Target, a KTSC domain-containing protein from Polyangium: MQNRRSSIGDQGLPTDWVRPCETEAAEDFPPRVSVTSTSLRSVGYNPEAHELDLEFKDGRLYRYSGVPPEVHDELLHAPSLGRYFLANVRGQYPCERLC

Starting nanobody, numbered sequentially along the chain: QVQLQESGGGLVQAGGSLRLSCAASGYSISELNNGWYRQAPGKEREFVAAIDIPGFIDYADSVKGRFTISRDNAKNTVYLQMNSLKPEDTAVYYCAARPVDEGGDLYWGQGTQVTVSS

The structures and binding effects described here, however plausible, were computed rather than measured.

## Trial 1: Asp52, Phe56 and Asp105

Changing the nanobody's Asp52 to Ser, Phe56 to Tyr and Asp105 to Gly was predicted to destabilize the complex severely, leaving no reliable binding pose. In the parent sequence, Asp52 in CDR2 formed salt bridges with target Arg60 and Arg97 and a hydrogen bond to Tyr62. Its neighbor Phe56 lay against target Tyr62, Cys95, Glu96 and Arg97, while Asp105 in CDR3 only grazed the target. Removing a charge between arginines was a plausible cause, but no mutation was tested alone.

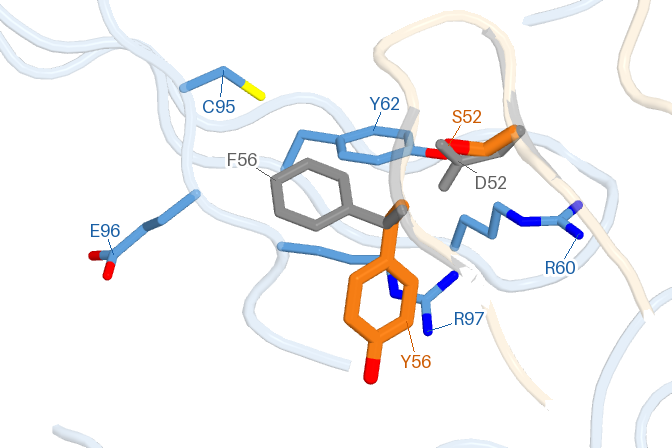
Asp52 to Ser and Phe56 to Tyr, overlaid on the parent pose near target Arg60, Tyr62 and Arg97, with old side chains gray, new ones orange and target residues blue. Only one of the repeated predictions is pictured each time, with dashes for its possible hydrogen bonds; the description keeps to bonds found in a majority of the models.

## Trial 2: Asp58

With Asp58 to Ser in CDR2, the nanobody was expected to be a much weaker binder. The aspartate had formed a salt bridge with target Arg97, and the variant could not be placed with confidence. A short, neutral serine cannot replace that charge pairing, which probably explained the loss.

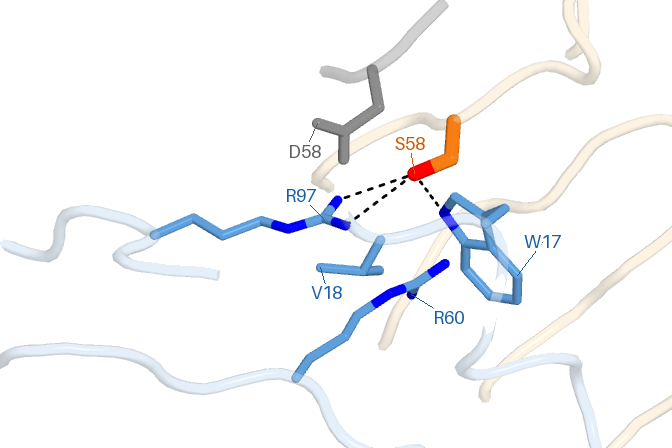
Asp58 to Ser near target Trp17, Arg60 and Arg97.

## Trial 3: Ile53

Ile53 to Phe in CDR2 was predicted to stabilize the complex greatly. Isoleucine had rested against target Arg90. Phenylalanine kept that contact and also reached the target's Phe56, Tyr62 and Phe85, suggesting that its larger ring filled an aromatic patch the isoleucine had left uncovered. This variant became the parent sequence.

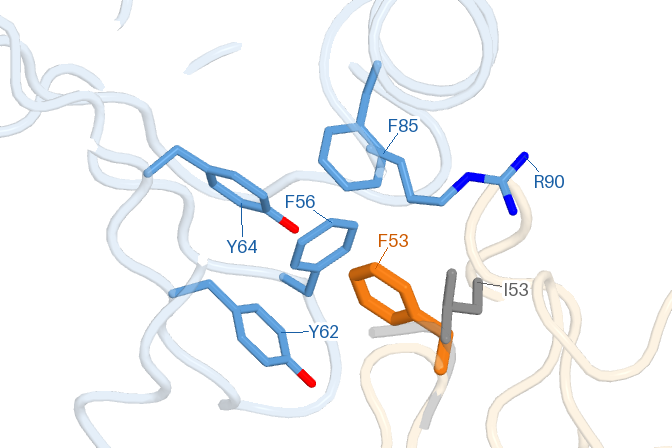
Ile53 to Phe among target Phe56, Tyr62, Phe85 and Arg90.

## Trial 4: Glu31

A much weaker binder was expected from Glu31 to Tyr in CDR1. The glutamate had touched target Leu86 and Arg90, forming a salt bridge with the latter. No dependable pose emerged for the variant. The bulky ring may have fitted poorly here, though the contacts did not establish a cause.

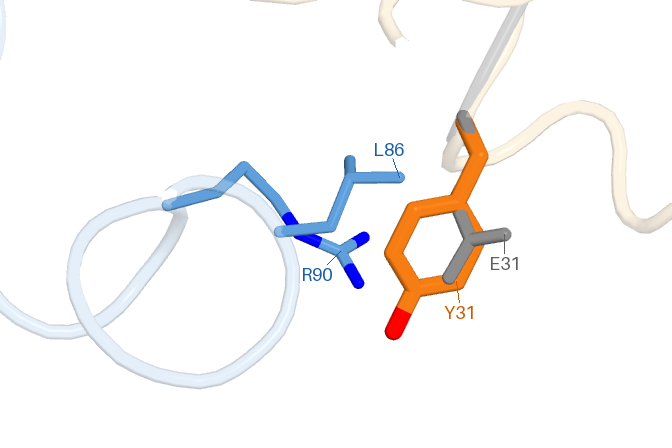
Glu31 to Tyr, overlaid on the parent pose beside target Leu86 and Arg90.

## Trial 5: Asp58

The nanobody's Asp58 to Leu mutation was predicted to destabilize the complex sharply, and its placement became uncertain. Leucine resembles aspartate in shape but cannot form the salt bridge with target Arg97. Since a small polar residue and a hydrophobic one had both fared badly, the negative charge appeared to be what mattered.

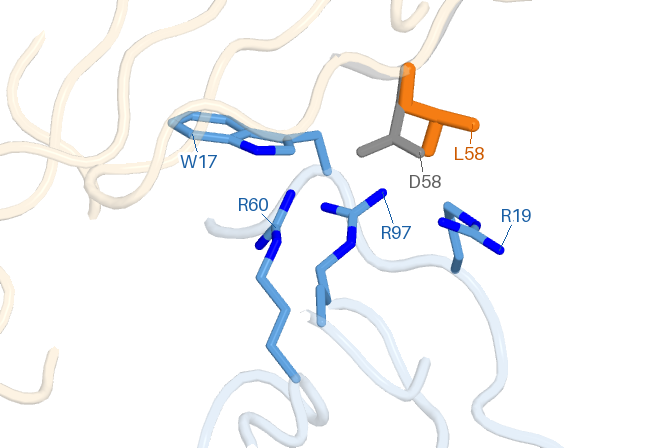
Asp58 to Leu, overlaid on the parent pose near target Arg60 and Arg97.

## Trial 6: Gly35, Phe56 and Val100

Together, the nanobody mutations Gly35 to Asn, Phe56 to Trp and Val100 to Met were expected to give a far weaker binder, with no trustworthy pose. Gly35 in CDR1 had just brushed target Trp17, and Val100 in CDR3 had contacted target Phe56 and Leu86. The nanobody's own Phe56 had covered Tyr62 and the target strand from Cys95 to Arg97. Crowding at position 35 or 56 was conceivable, but the effects could not be separated.

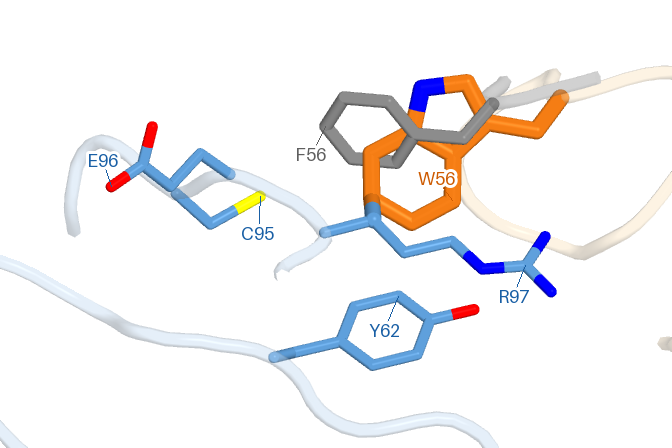
Phe56 to Trp beside target Tyr62, Cys95, Glu96 and Arg97.

## Trial 7: Asp101

Asp101 to Asn in CDR3 left the predicted stability of the complex essentially unchanged. Asparagine retained the backbone hydrogen bond to target Thr38 and the contact with Leu86, but no longer touched Gly82. Elsewhere, nanobody Arg45 lost its contact with target Leu13, and Arg98 its hydrogen bond to the backbone of target Thr15. The charge at position 101 seemed dispensable, and the parent sequence was kept.

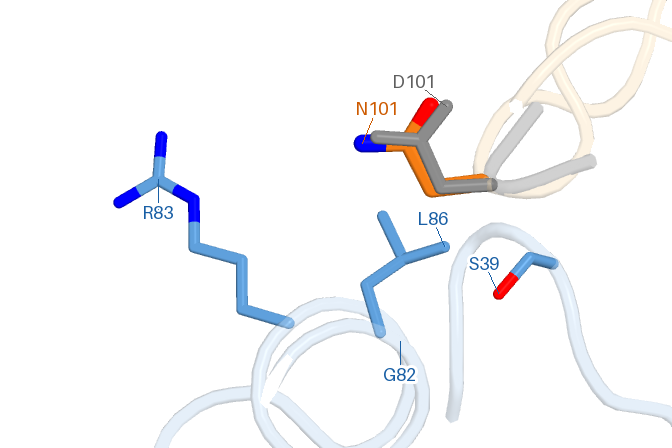
Asp101 to Asn near target Ser39, Gly82, Arg83 and Leu86.

## Trial 8: Pro54

Replacing Pro54 with Glu in CDR2 gave what was expected to be a stronger binder. Proline had sat against target Tyr62 and Cys95. Glutamate preserved those contacts and extended to Tyr64, making a hydrogen bond that proline could not. Nanobody Phe53 also gained a backbone hydrogen bond to target Arg90.

There were apparent costs: nanobody Glu31 lost its salt bridge with Arg90, framework Arg71 came near that same positive charge, and Arg98 lost its bond to target Thr15. The new hydrogen bonds presumably outweighed them. Glu54 joined Phe53 in the parent sequence.

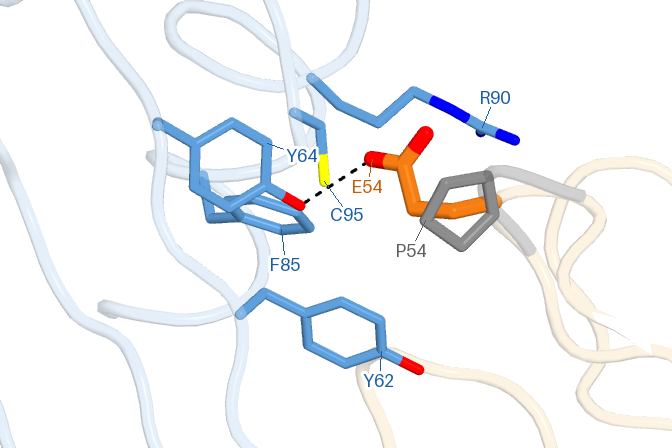
Pro54 to Glu near target Tyr62, Tyr64, Arg90 and Cys95.

## Trial 9: Ser30

Ser30 to Asp in CDR1 was predicted neither to stabilize nor to destabilize the complex appreciably. Both residues hydrogen-bonded to target Arg90 through their backbone, which likely made the side chain unimportant. Nanobody Asp101 picked up a salt bridge with target Arg83, without evident benefit. The mutation was not carried forward.

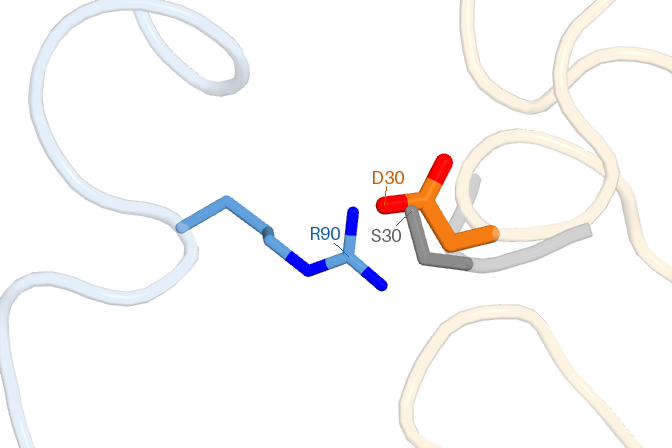
Ser30 to Asp beside target Arg90.

## Trial 10: Gly104

After Gly104 to Ser in CDR3, the nanobody was expected to bind about as well as before. Neither residue made lasting contact with the target, so the loop apparently had room for a small side chain but gained nothing from it. The parent sequence kept Gly104.

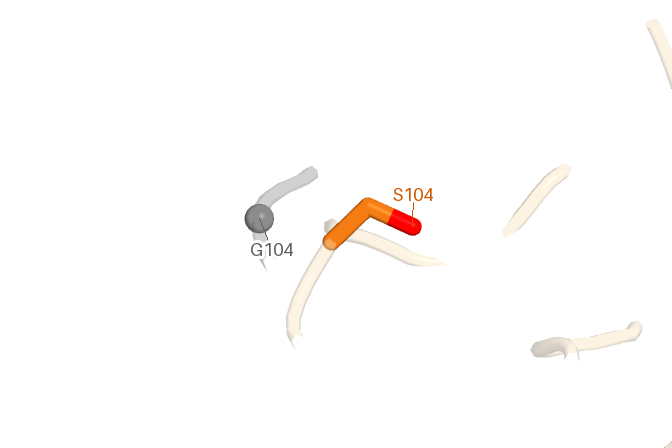
Gly104 to Ser, with no target residue close enough to be drawn.

## Trial 11: Glu54

Glu54 to Leu in the nanobody was predicted to destabilize the complex heavily, and no convincing pose remained. Leucine could in principle touch target Tyr62 and Cys95, but could not hydrogen-bond to Tyr64. That was probably only part of the explanation, since the original proline had also lacked this bond. The branched side chain may have fitted poorly as well.

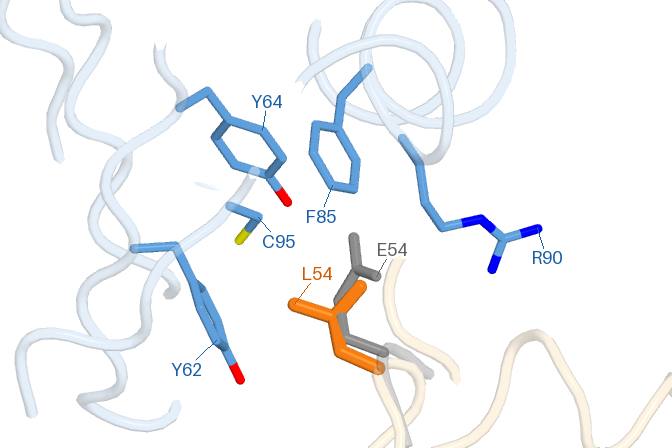
Leu in place of Glu54, near target Tyr62, Tyr64 and Cys95.

## Trial 12: Glu54, Asp101 and Gly104

A nanobody combining Glu54 to Lys, Asp101 to Phe and Gly104 to Ser was expected to be a much weaker binder, and its pose was unresolved. Lysine removed the carboxylate that had bonded to target Tyr64, while phenylalanine added bulk where Asp101 had met target Gly82 and Leu86. Ser104 had been neutral alone, so suspicion fell on the other two mutations without singling out either.

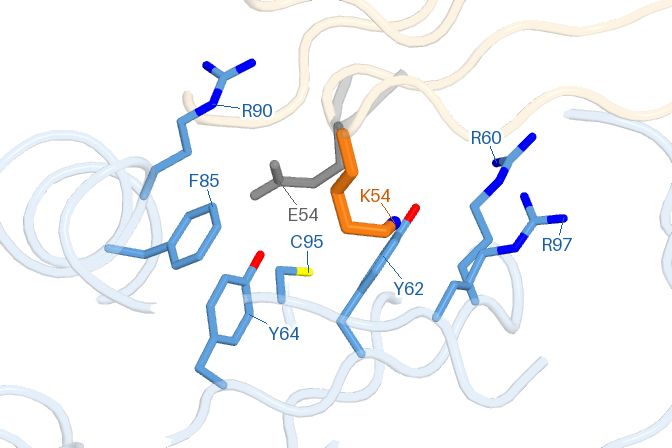
Glu54 to Lys, overlaid on the parent pose near target Tyr62, Tyr64 and Arg90.

## Trial 13: Glu54

On its own, the nanobody's Glu54 to Arg mutation was predicted to destabilize the complex drastically. No reliable pose was found to replace the glutamate's contacts with target Tyr62, Tyr64 and Cys95. A long, positive side chain probably suited this site poorly, both in shape and because target Arg90 lay nearby. The parent sequence retained Glu54.

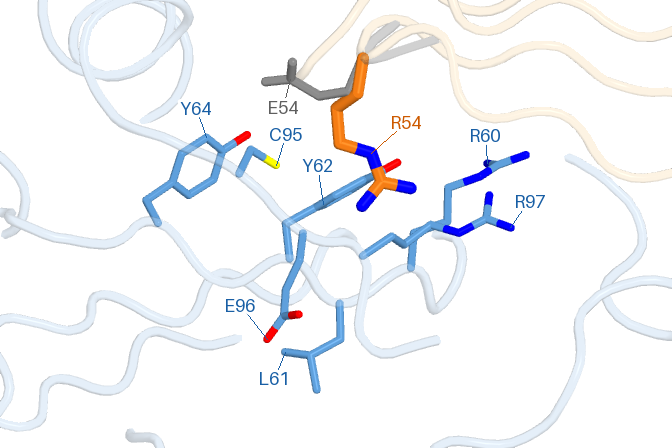
Glu54 to Arg, overlaid on the parent pose near target Tyr62, Tyr64, Cys95 and Arg97.

## Trial 14: Asn34, Val100 and Gly103

The nanobody mutations Asn34 to Thr, Val100 to Trp and Gly103 to Ala were jointly predicted to stabilize the complex. Valine had touched target Phe56 and Leu86, and tryptophan added Ser39, Gly82 and Phe85. Ala103 rested against target Lys57 and Asp58, replacing glycine's backbone hydrogen bond with Thr38. In CDR1, Thr34 lightly touched target Trp17, where asparagine had made no steady contact.

The pose shifted. Nanobody Arg98 regained its bond to the backbone of target Thr15 but approached the like-charged Arg60, and Asp101 met target Ser39. Meanwhile, Asp52 lost its salt bridge with target Arg60, and Glu31 drew away from Leu86. Tryptophan's broader coverage of a largely hydrophobic patch was an attractive explanation, but no variant isolated it. All three mutations entered the parent sequence.

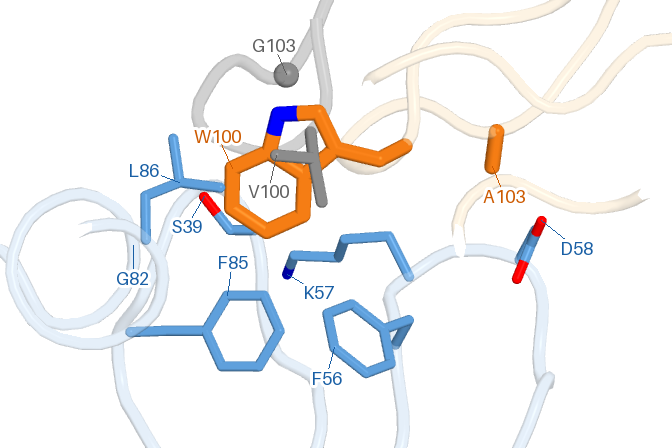
Val100 to Trp and Gly103 to Ala near target Phe56, Lys57, Asp58, Phe85 and Leu86.

## Trial 15: Asp101

In this background, Asp101 to Asn was expected to make the nanobody neither a stronger nor a weaker binder. Either side chain lay against target Ser39, again suggesting that the charge was unnecessary. Nanobody Asp52 regained contact with target Arg60, while Leu106 lost contact with target Thr15. The parent sequence stayed as it was.

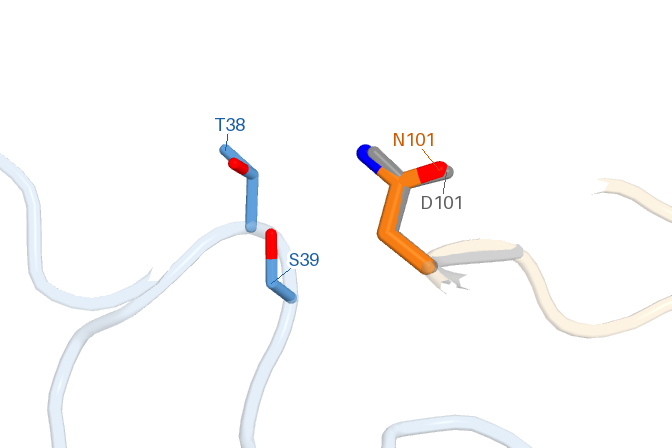
Asp101 to Asn beside target Thr38 and Ser39.

## Trial 16: Leu106

Leu106 to Thr in CDR3 was expected to yield a weaker binder. Leucine had nestled against target Thr15 and Trp17, whereas the shorter, more polar threonine made no persistent contact. The pose moved, costing nanobody Arg98 its hydrogen bond to Thr15 and framework Trp108 its contact with target Pro14. Leucine thus appeared to help hold this target loop against the nanobody, and it was retained.

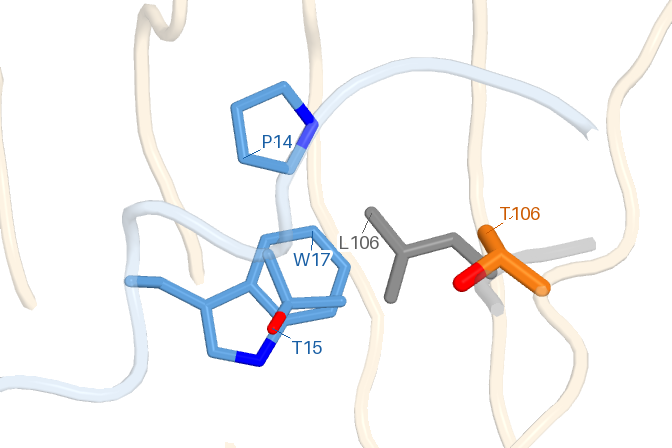
Leu106 to Thr near target Pro14, Thr15 and Trp17.

## Trial 17: Ser30, Glu31 and Ile57

Predicted stability barely moved when the nanobody received Ser30 to Asp, Glu31 to Leu and Ile57 to Pro. Asp30 kept the backbone hydrogen bond to target Arg90 and added a salt bridge with it. Before and after mutation, position 31 only skimmed target Leu86 and Arg90, and position 57 in CDR2 only skimmed Arg97. Nanobody Trp108 lost contact with target Pro14. These positions seemed peripheral in this pose, and none of the mutations was kept.

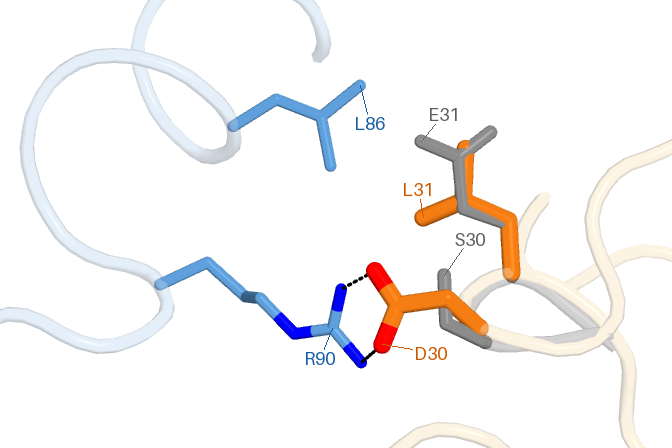
Ser30 to Asp and Glu31 to Leu near target Leu86 and Arg90.

## Trial 18: Ser30, Asp101 and Asp105

Combining Ser30 to Asp, Asp101 to Asn and Asp105 to Asn gave a nanobody expected to bind much like its parent. Position 30 kept its backbone bond to target Arg90, and position 101 its contact with Ser39. Position 105 remained at the fringe of target Gly9, Asp10 and Thr15. Nanobody Asp52 touched target Arg60 again, but otherwise the contacts changed little, and the variant was not adopted.

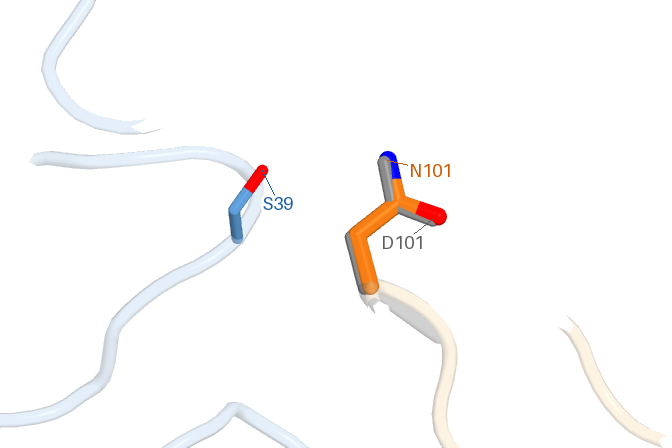
Asp101 to Asn beside target Ser39.

## Trial 19: Ser30

Alone, the nanobody's Ser30 to Asp mutation was predicted to leave the complex about as stable as before. Aspartate added a salt bridge with target Arg90 to the existing backbone hydrogen bond. The contacts did not explain why this brought no gain, although the cost of shedding water can offset a surface charge pair. The parent sequence kept Ser30.

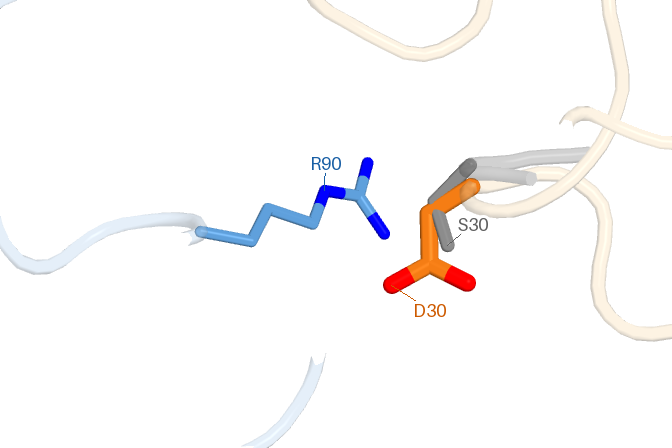
Ser30 to Asp next to target Arg90.

## The final design

The best design came from trial 14 and carried Asn34 to Thr, Ile53 to Phe, Pro54 to Glu, Val100 to Trp and Gly103 to Ala. It was expected to be a far stronger binder than the starting nanobody, and its interface was modelled with confidence.

Final sequence: QVQLQESGGGLVQAGGSLRLSCAASGYSISELNTGWYRQAPGKEREFVAAIDFEGFIDYADSVKGRFTISRDNAKNTVYLQMNSLKPEDTAVYYCAARPWDEAGDLYWGQGTQVTVSS

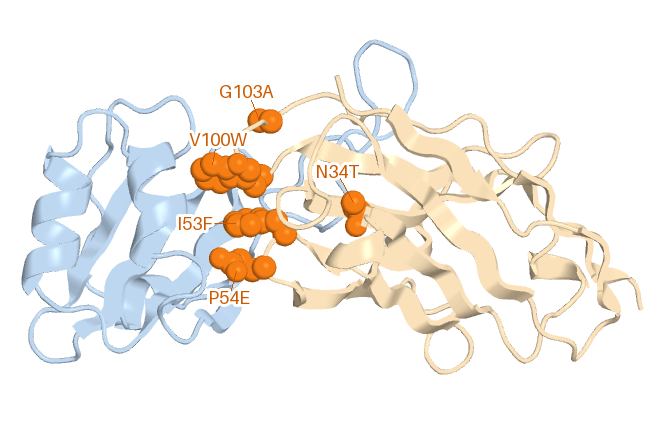
The final complex, with the target pale blue, the nanobody pale orange and the side chains that differ from the start shown as orange spheres.

## What the predictions favored

The predictions favored aromatic side chains over the target's Phe56, Tyr62, Phe85 and Leu86. Nanobody Phe53 gave the clearest gain there, while Trp100 belonged to a beneficial combination. Nanobody Phe56 covered the adjoining strand from Cys95 to Arg97. Tyr and Trp at that position appeared only in unfavorable combinations, so neither was judged alone.

In CDR2, acidic residues were preferred. Nanobody Asp58 paired with target Arg97, and both neutral replacements were strongly disfavored. Glu54 hydrogen-bonded to target Tyr64 and, in the final model, formed a salt bridge with Arg90; Leu and Arg there, and Lys in a combination, were strongly disfavored too. Asp52 engaged target Tyr62 and Arg97 and looked worth preserving, though it was never changed alone.

The target loop from Leu13 to Trp17 lay against nanobody Leu106 and the framework residues Tyr37, Arg45, Phe47 and Trp108. Here the predictions favored hydrophobic leucine at position 106 over the shorter, polar threonine. At the margins, tyrosine at nanobody position 31 was a change to avoid, whereas the modest substitutions tried at positions 30, 101, 104 and 105 offered no predicted advantage, even when they added a salt bridge.